Engineer: The target is an MmcQ/YjbR family DNA-binding protein from Chitinophagaceae: MTIKYNSNVPTLIELHNAIKDALGGKYECSIIHDRWSINFKGTQCVLVKKTGMLGICVVPDEKKQIVDVDGVVPNYVLDRVVFGNFVTRLLLVAPWNKLEQEVASAIRAKLS

The starting design is a 74-residue minibinder: ERERVLAFAVRFADSPHAEDFERELIAYFEAKGGRLSDAAFLRFFLRFEATHGGFSPEELEGVRVVRRYFRPYL

Folding the sequences together gives this model.
């Protein structure tokens, strides 16, 4: 999903701090290399990790004036399982949607 | 019954079995030479539930729903 902004897109650090403040008691929150959106190597993201299979990648895009909030697989090996396997992808849809809504709500509550 | 499968997936992701499942799935995937078919994943999933204790009757019913829904892949 995307969160649209007019002109004051939150920085990566602002996103990390807001998400960690809201969800850090439940989920691991960190700044890492965004290996799932490889259009521009070296891009960093906020990772919200629920499990090795369930995470959310948050990336600010000042050019598009948006924040991307996407479901990812934090563990590299499990990511390969999910990529090659329709059944695992289907079983992750609802857990990802739930986690995505929690993260989006945290961003909207802290950063507007 | 897609909705029942999705509801089960959410409950399983919140269960205490999720970490063990992920660890064992990684080992299984690596033992298979880094390849896993939909059928092989389903057999692993169903065997994991059958060989681990601590599943509630509701969770066991959820596994039966998953088996029924994905039967064409087995």
């Amino acid at each position: 999903m995307t969160i649209k902004y007019n002109s004051n897109v939150p920085t990566l650090i602002e996103l990390h701090n807001a998400i960690k403040d809201a969800l850090g008691g439940k989920y691991e929150c960190s700044i890492i290399h965004d290996r799932w959106s490889i259009n521009f190597k070296g891009t960093q993201c906020v990772l919200v990790k629920k499990t090795g299979m369930l995470g959310i990648c948050v990336v600010p895009d000042e050019k598009k004036q948006i924040v991307d909030v996407d479901g990812v697989v934090p563990n590299y090996v499990l990511d390969r399982v999910v990529f090659g396997n329709f059944v695992t992808r289907l079983l992750l849809v609802a857990p990802w949607n739930k986690l995505e809504q929690e993260v989006a709500s945290a961003i909207r509550a802290k950063l507007s | 019954e897609r909705e029942r499968v999705l509801a089960f997936a959410v409950r399983f992701a919140d269960s205490p079995h999720a970490e063990d499942f992920e660890r064992e799935l990684i080992a299984y995937f690596e033992a298979k030479g880094g390849r896993l078919s939909d059928a092989a994943f389903l057999r692993f999933f169903l065997r994991f539930e059958a060989t681990h204790g601590g599943f509630s009757p509701e969770e066991l019913e959820g596994v039966r729903v998953v088996r029924r829904y994905f039967r064409p892949y087995l």

How does it sit?

Analyst: The structures and binding effects are all computed, not measured. Binder helix 1 lies against the target's Leu91, Ala94 and Pro95, and its Asp14 forms salt bridges with target Lys50 and Lys98. Helix 2 covers target Val77, Leu78 and Val81, while its Glu22 hydrogen bonds to target Thr51 and the backbone of Gly52 and Met53. Helices 3 and 4 bring Phe41 and Phe70 against target Val87 and Leu91.

Engineer: Tell me if the first step, S37H/F41S, compromises binding.

Analyst: Yes, predicted binding is severely compromised. Binder Ser37 made a backbone hydrogen bond to target Asn85, and Phe41 covered target Asn85, Val87, Thr88 and Leu91. The variant has no reliable placement. Losing the aromatic ring is a plausible cause, though the two mutations aren't separated.

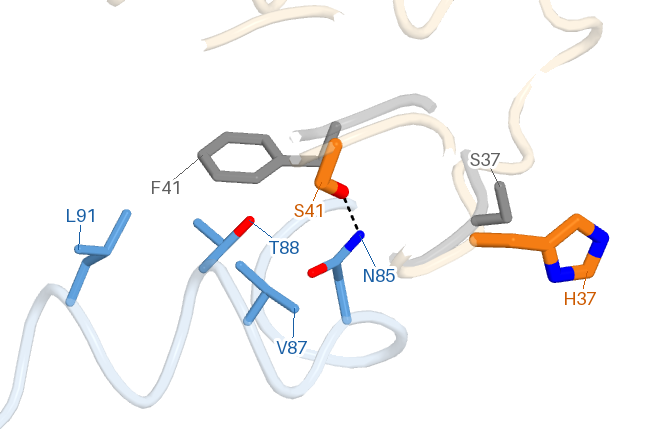
S37H/F41S beside target Asn85, Val87, Thr88 and Leu91, with old side chains gray, new ones orange and target residues blue. Only one of the repeated predictions is pictured each time, with dashes for its possible hydrogen bonds; only those that persist from model to model count as bonds in the text.

Engineer: How does A9T affect the thermodynamic favourability of binding?

Analyst: It is predicted to go down. Binder residue 9 touches target Leu91 and Pro95 either way, so the contacts don't explain the drop. Threonine's branched side chain may suit the helix less well.

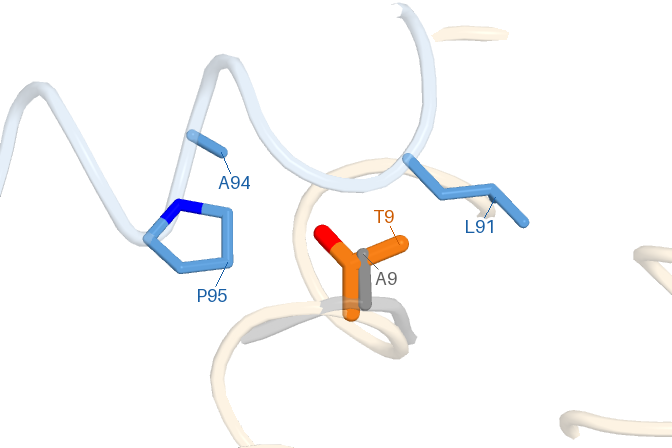
A9T beside target Leu91, Ala94 and Pro95.

Engineer: Would F41E disrupt binding to the target?

Analyst: Yes, modelled binding is badly disrupted, and no dependable pose remains. This isolates binder position 41. Replacing its ring with a carboxylate probably uncovers target Val87 and Leu91 and puts a charge against their nonpolar surface.

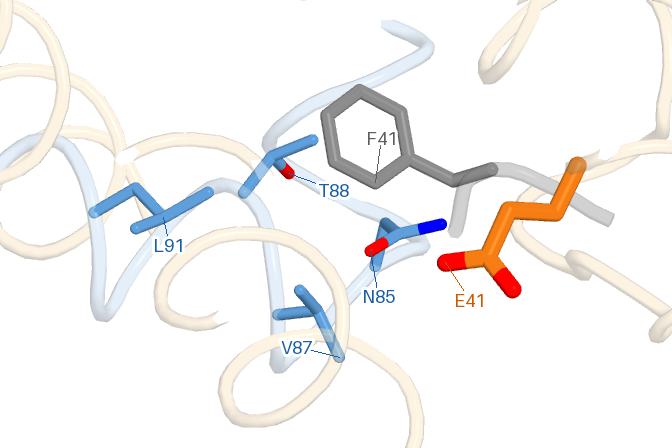
F41E laid onto the earlier pose, beside target Asn85, Val87, Thr88 and Leu91.

Engineer: Does A18M/D38E make this a better binder?

Analyst: Yes, in the predictions it does. Binder Ala18 had no consistent contact, whereas methionine reaches target Thr51 and Met53. Binder Glu38 lies against target Asn85, Phe86 and Val87, keeping aspartate's hydrogen bond to the Phe86 backbone but not to Val87. The added packing may help, though neither mutation can take sole credit. Both carry forward in the best design so far.

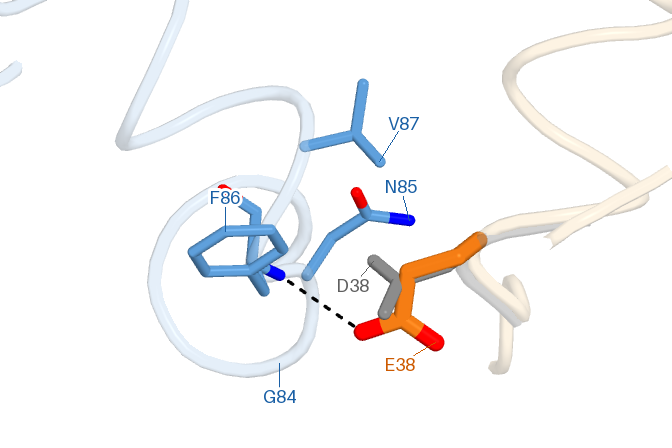
D38E beside target Gly84, Asn85, Phe86 and Val87.

Engineer: Tell me if adding E38V/L42W/Y73I compromises binding.

Analyst: Yes, computed binding is far worse. Binder Val38 still touches target Phe86 and Val87, but its side chain cannot hydrogen bond to their backbone. Binder Trp42 and Ile73 keep their predecessors' partners, target Val87 and Phe86, while binder Phe41 loses Val87. The missing bond or crowding by tryptophan could be responsible.

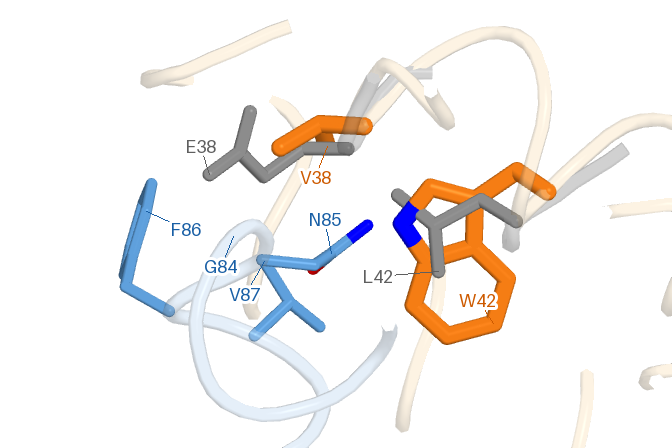
E38V/L42W beside target Asn85, Phe86 and Val87.

Engineer: What happens to the favourability of binding with A13V/G34Y/F70M?

Analyst: Its predicted favourability falls sharply. Binder Val13 adds target Leu54 to its Pro95 contact, and Tyr34 rests on target Arg80, which glycine only grazed. However, binder Met70 loses target Leu90, and binder Leu42 loses target Val87. The new contacts may not make up for poorer coverage of that hydrophobic patch.

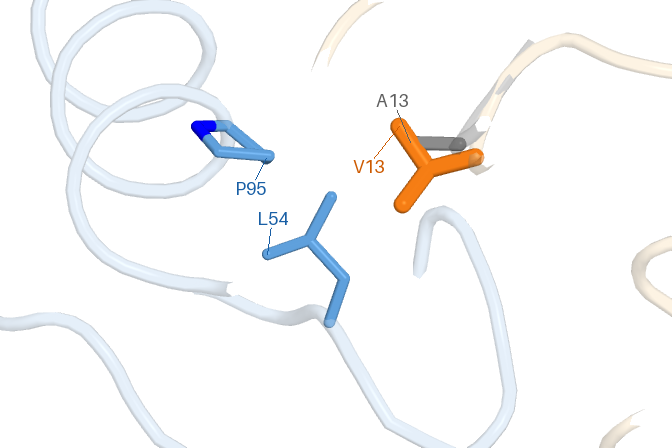
A13V beside target Leu54 and Pro95.

Engineer: Would L6D disrupt binding?

Analyst: No, it is predicted to enhance binding. Binder Asp6 touches target Ala94 as leucine did. Elsewhere, binder Arg2 gains a hydrogen bond to the target's Leu90 backbone, and binder Val10 and Phe70 pick up target Lys98 and Leu91, respectively. Aspartate might help orient Arg2, one helical turn away. The mutation joins the best design so far.

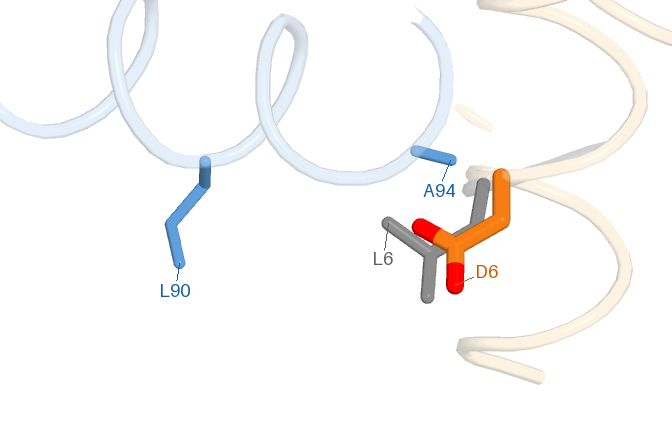
L6D beside target Leu90 and Ala94.

Engineer: Does I26Q/E38L/F41W make it a better binder?

Analyst: No, a much worse one is predicted. Binder Gln26 loses target Leu78, Leu38 gives up the hydrogen bond to target Phe86, and Trp41 loses target Thr88. The backbone bonds from binder Leu36 and Ser37 to target Asn85 also go, suggesting that the neighbouring loop is displaced.

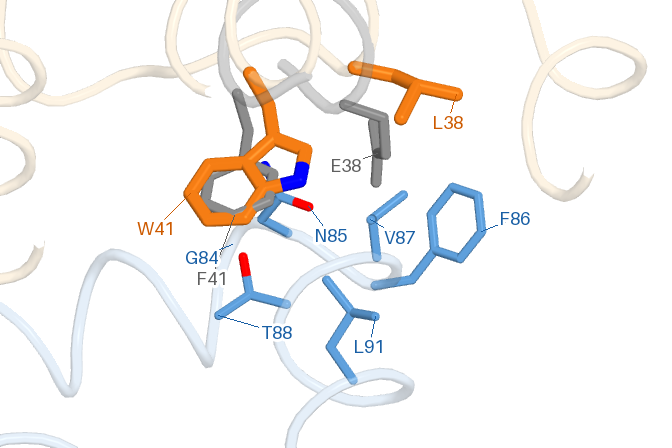
E38L/F41W beside target Asn85, Phe86, Val87, Thr88 and Leu91.

Engineer: Tell me whether D6M/E22Y/L36S compromises binding.

Analyst: Yes, heavily in the model, which finds no convincing placement. Binder Asp6 touched target Ala94, Leu36 bonded through its backbone to target Asn85, and Glu22 bonded to target Thr51, Gly52 and Met53. Tyrosine probably cannot reproduce that carboxylate network, though the other mutations may contribute.

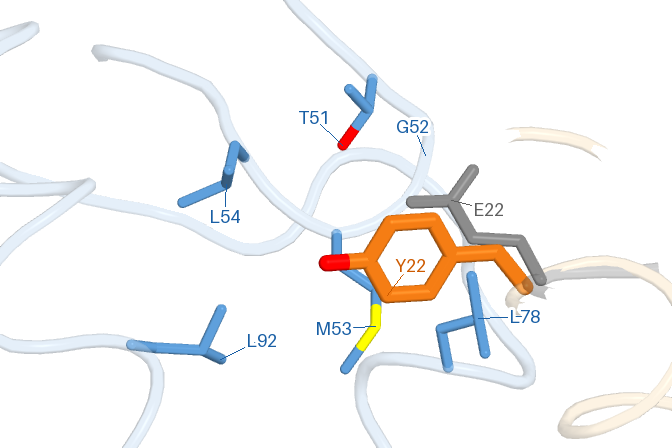
E22Y laid onto the earlier pose, beside target Thr51, Gly52, Met53 and Leu78.

Engineer: How is the favourability of binding affected by F29Y/E30R/L74I?

Analyst: It is computed to go up. Binder Tyr29 keeps the ring's contacts with target Val77, Arg80 and Val81, and residue 30 still only brushes target Val77. Binder Ile74 now meets target Phe86, where leucine had no stable partner, and binder Val66 gains target Leu91, although Tyr73 loses target Val87. Extra nonpolar contact may explain the gain. All three mutations carry forward.

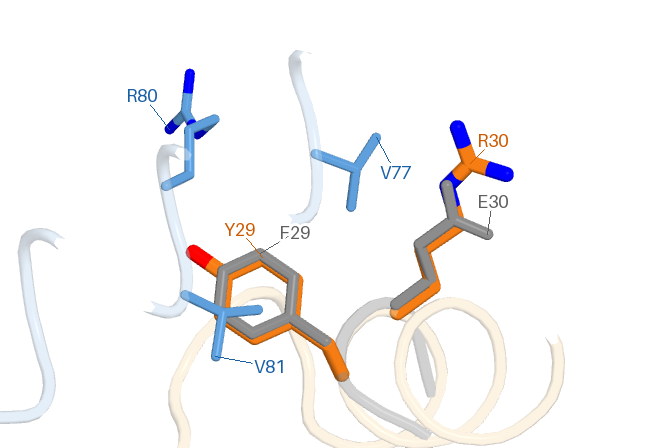
F29Y/E30R beside target Val77, Arg80 and Val81.

Engineer: Would I26E/R30E/E38D disrupt binding?

Analyst: Yes, expected binding is weaker than for the best design so far. Binder Glu26 gains a hydrogen bond to target Asn75 but loses Leu78, and residue 30 stays marginal. Binder Asp38 bonds to target Asn85 and the backbone of Phe86 and Val87. The added hydrogen bonds may not repay the loss of isoleucine's hydrophobic packing.

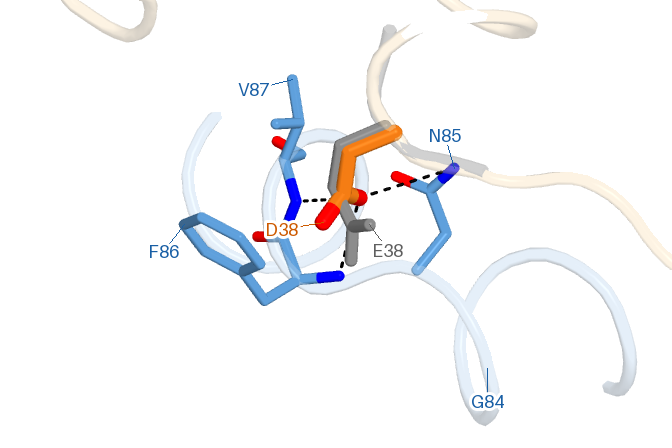
E38D beside target Gly84, Asn85, Phe86 and Val87.

Engineer: Does F70R make a better binder?

Analyst: No, a far worse one by prediction. Binder Phe70 covered target Val87, Leu90 and Leu91, whereas arginine touches only target Phe86. Contacts shift elsewhere too, and binder Arg2 loses its bond to target Leu90. A flexible, charged side chain seems a poor substitute for a ring on this patch.

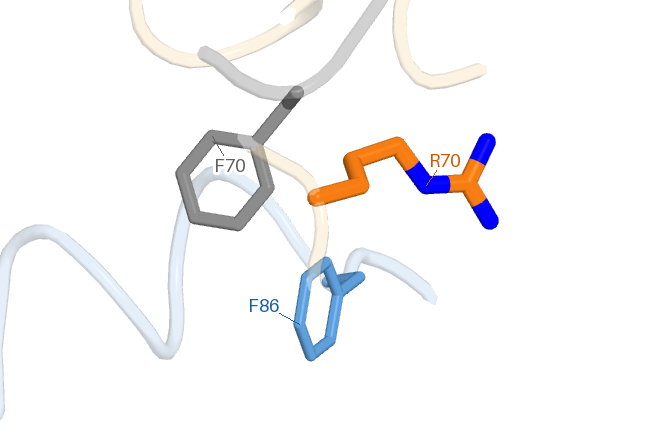
F70R beside target Phe86, with the old binder laid onto the new pose.

Engineer: Tell me if E22D/L25I compromises binding.

Analyst: Yes, predicted binding suffers greatly, and the pose becomes uncertain. Both original binder residues touched target Leu78. Aspartate may be too short for Glu22's bonds to target Thr51, Gly52 and Met53, and isoleucine branches differently from leucine. Either conservative-looking mutation could spoil the fit.

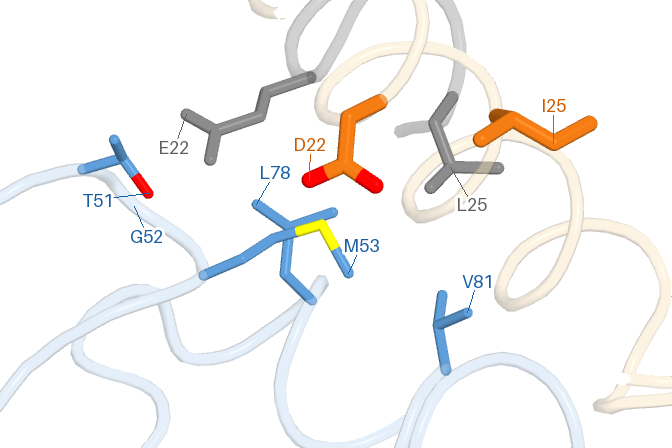
E22D/L25I laid onto the earlier pose, beside target Thr51, Gly52, Met53, Leu78 and Val81.

Engineer: How does E38D/L46F affect the favourability of binding?

Analyst: It drops steeply in the predictions, leaving no trustworthy pose. Binder Glu38 lay against target Asn85, Phe86 and Val87, while Leu46 had no regular target contact. Other designs dock with Asp38, so I suspect that Phe46 disturbs the binder's own packing, but the contacts can't establish that.

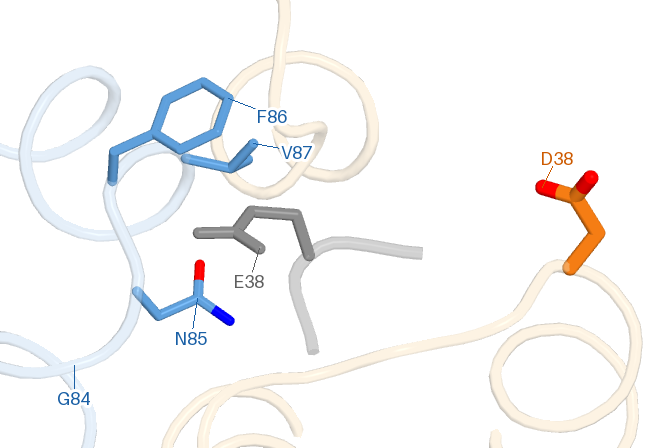
E38D laid onto the earlier pose, beside target Asn85, Phe86 and Val87.

Engineer: Would E38S/F41Y disrupt binding?

Analyst: Yes, severe disruption is predicted, with no clear docking position. Serine may fall short of the target Phe86 backbone that binder Glu38 reached. Tyrosine adds a hydroxyl where binder Phe41 met target Val87, Thr88 and Leu91, and burying it could be costly.

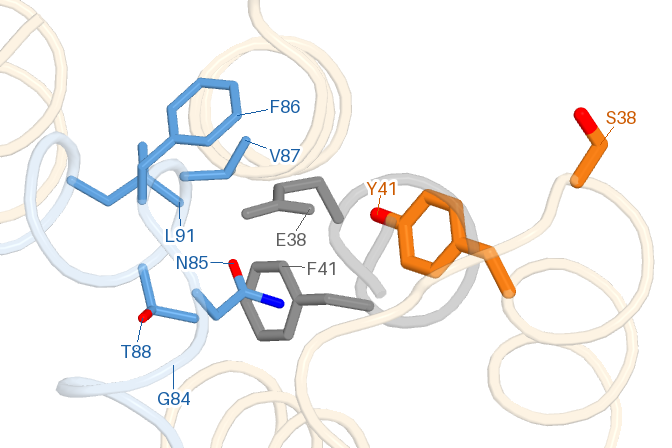
E38S/F41Y laid onto the earlier pose, beside target Phe86, Val87, Thr88 and Leu91.

Engineer: Does D14W/F41N make it a better binder?

Analyst: No, the modelled binder is far worse and cannot be placed reliably. Tryptophan cannot form binder Asp14's salt bridges to target Lys50 and Lys98, and asparagine offers little to replace Phe41's ring against target Val87 and Leu91. Both losses plausibly matter.

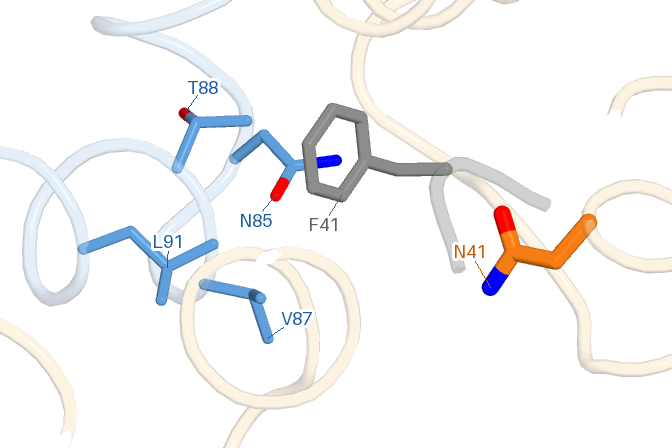
F41N laid onto the earlier pose, beside target Asn85, Val87, Thr88 and Leu91.

Engineer: Which design is best overall?

Analyst: The one carrying L6D/A18M/F29Y/E30R/D38E/L74I. Its predicted binding is far better than the starting design's, and its interface is modelled with confidence. Its sequence is: ERERVDAFAVRFADSPHMEDFERELIAYYRAKGGRLSEAAFLRFFLRFEATHGGFSPEELEGVRVVRRYFRPYI

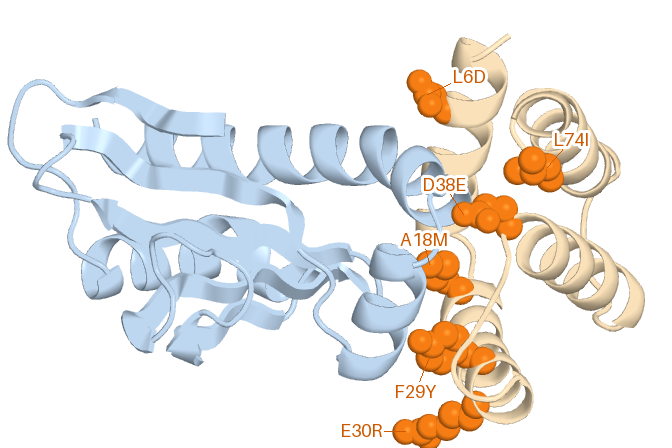
The final complex, with the target pale blue, the binder pale orange and side chains that differ from the start as orange spheres.

Engineer: What does this target want from a binder?

Analyst: The predictions favour phenylalanine at binder positions 41 and 70, covering the target's Val87, Leu90 and Leu91 patch, and a small alanine at 9. Single mutations support those choices, as well as aspartate at 6.

The remaining preferences rest on contacts and combined mutations. On helix 2, the favoured design uses nonpolar Met18, Leu25 and Ile26 and aromatic Tyr29 to cover target Met53, Val77, Leu78 and Val81, while binder Ile74 meets target Phe86. Its carboxylates have specific partners: Glu22 with target Thr51 and the adjoining loop backbone, Glu38 with the target Phe86 backbone, and Asp14 with target Lys50 and Lys98.

The predictions argue against putting charge at binder positions 41 or 70, removing those carboxylates, or trading hydrophobic coverage for extra hydrogen bonds. Similar side chains also call for caution, since the variants containing Tyr41, Trp41 or Asp22 all fare much worse.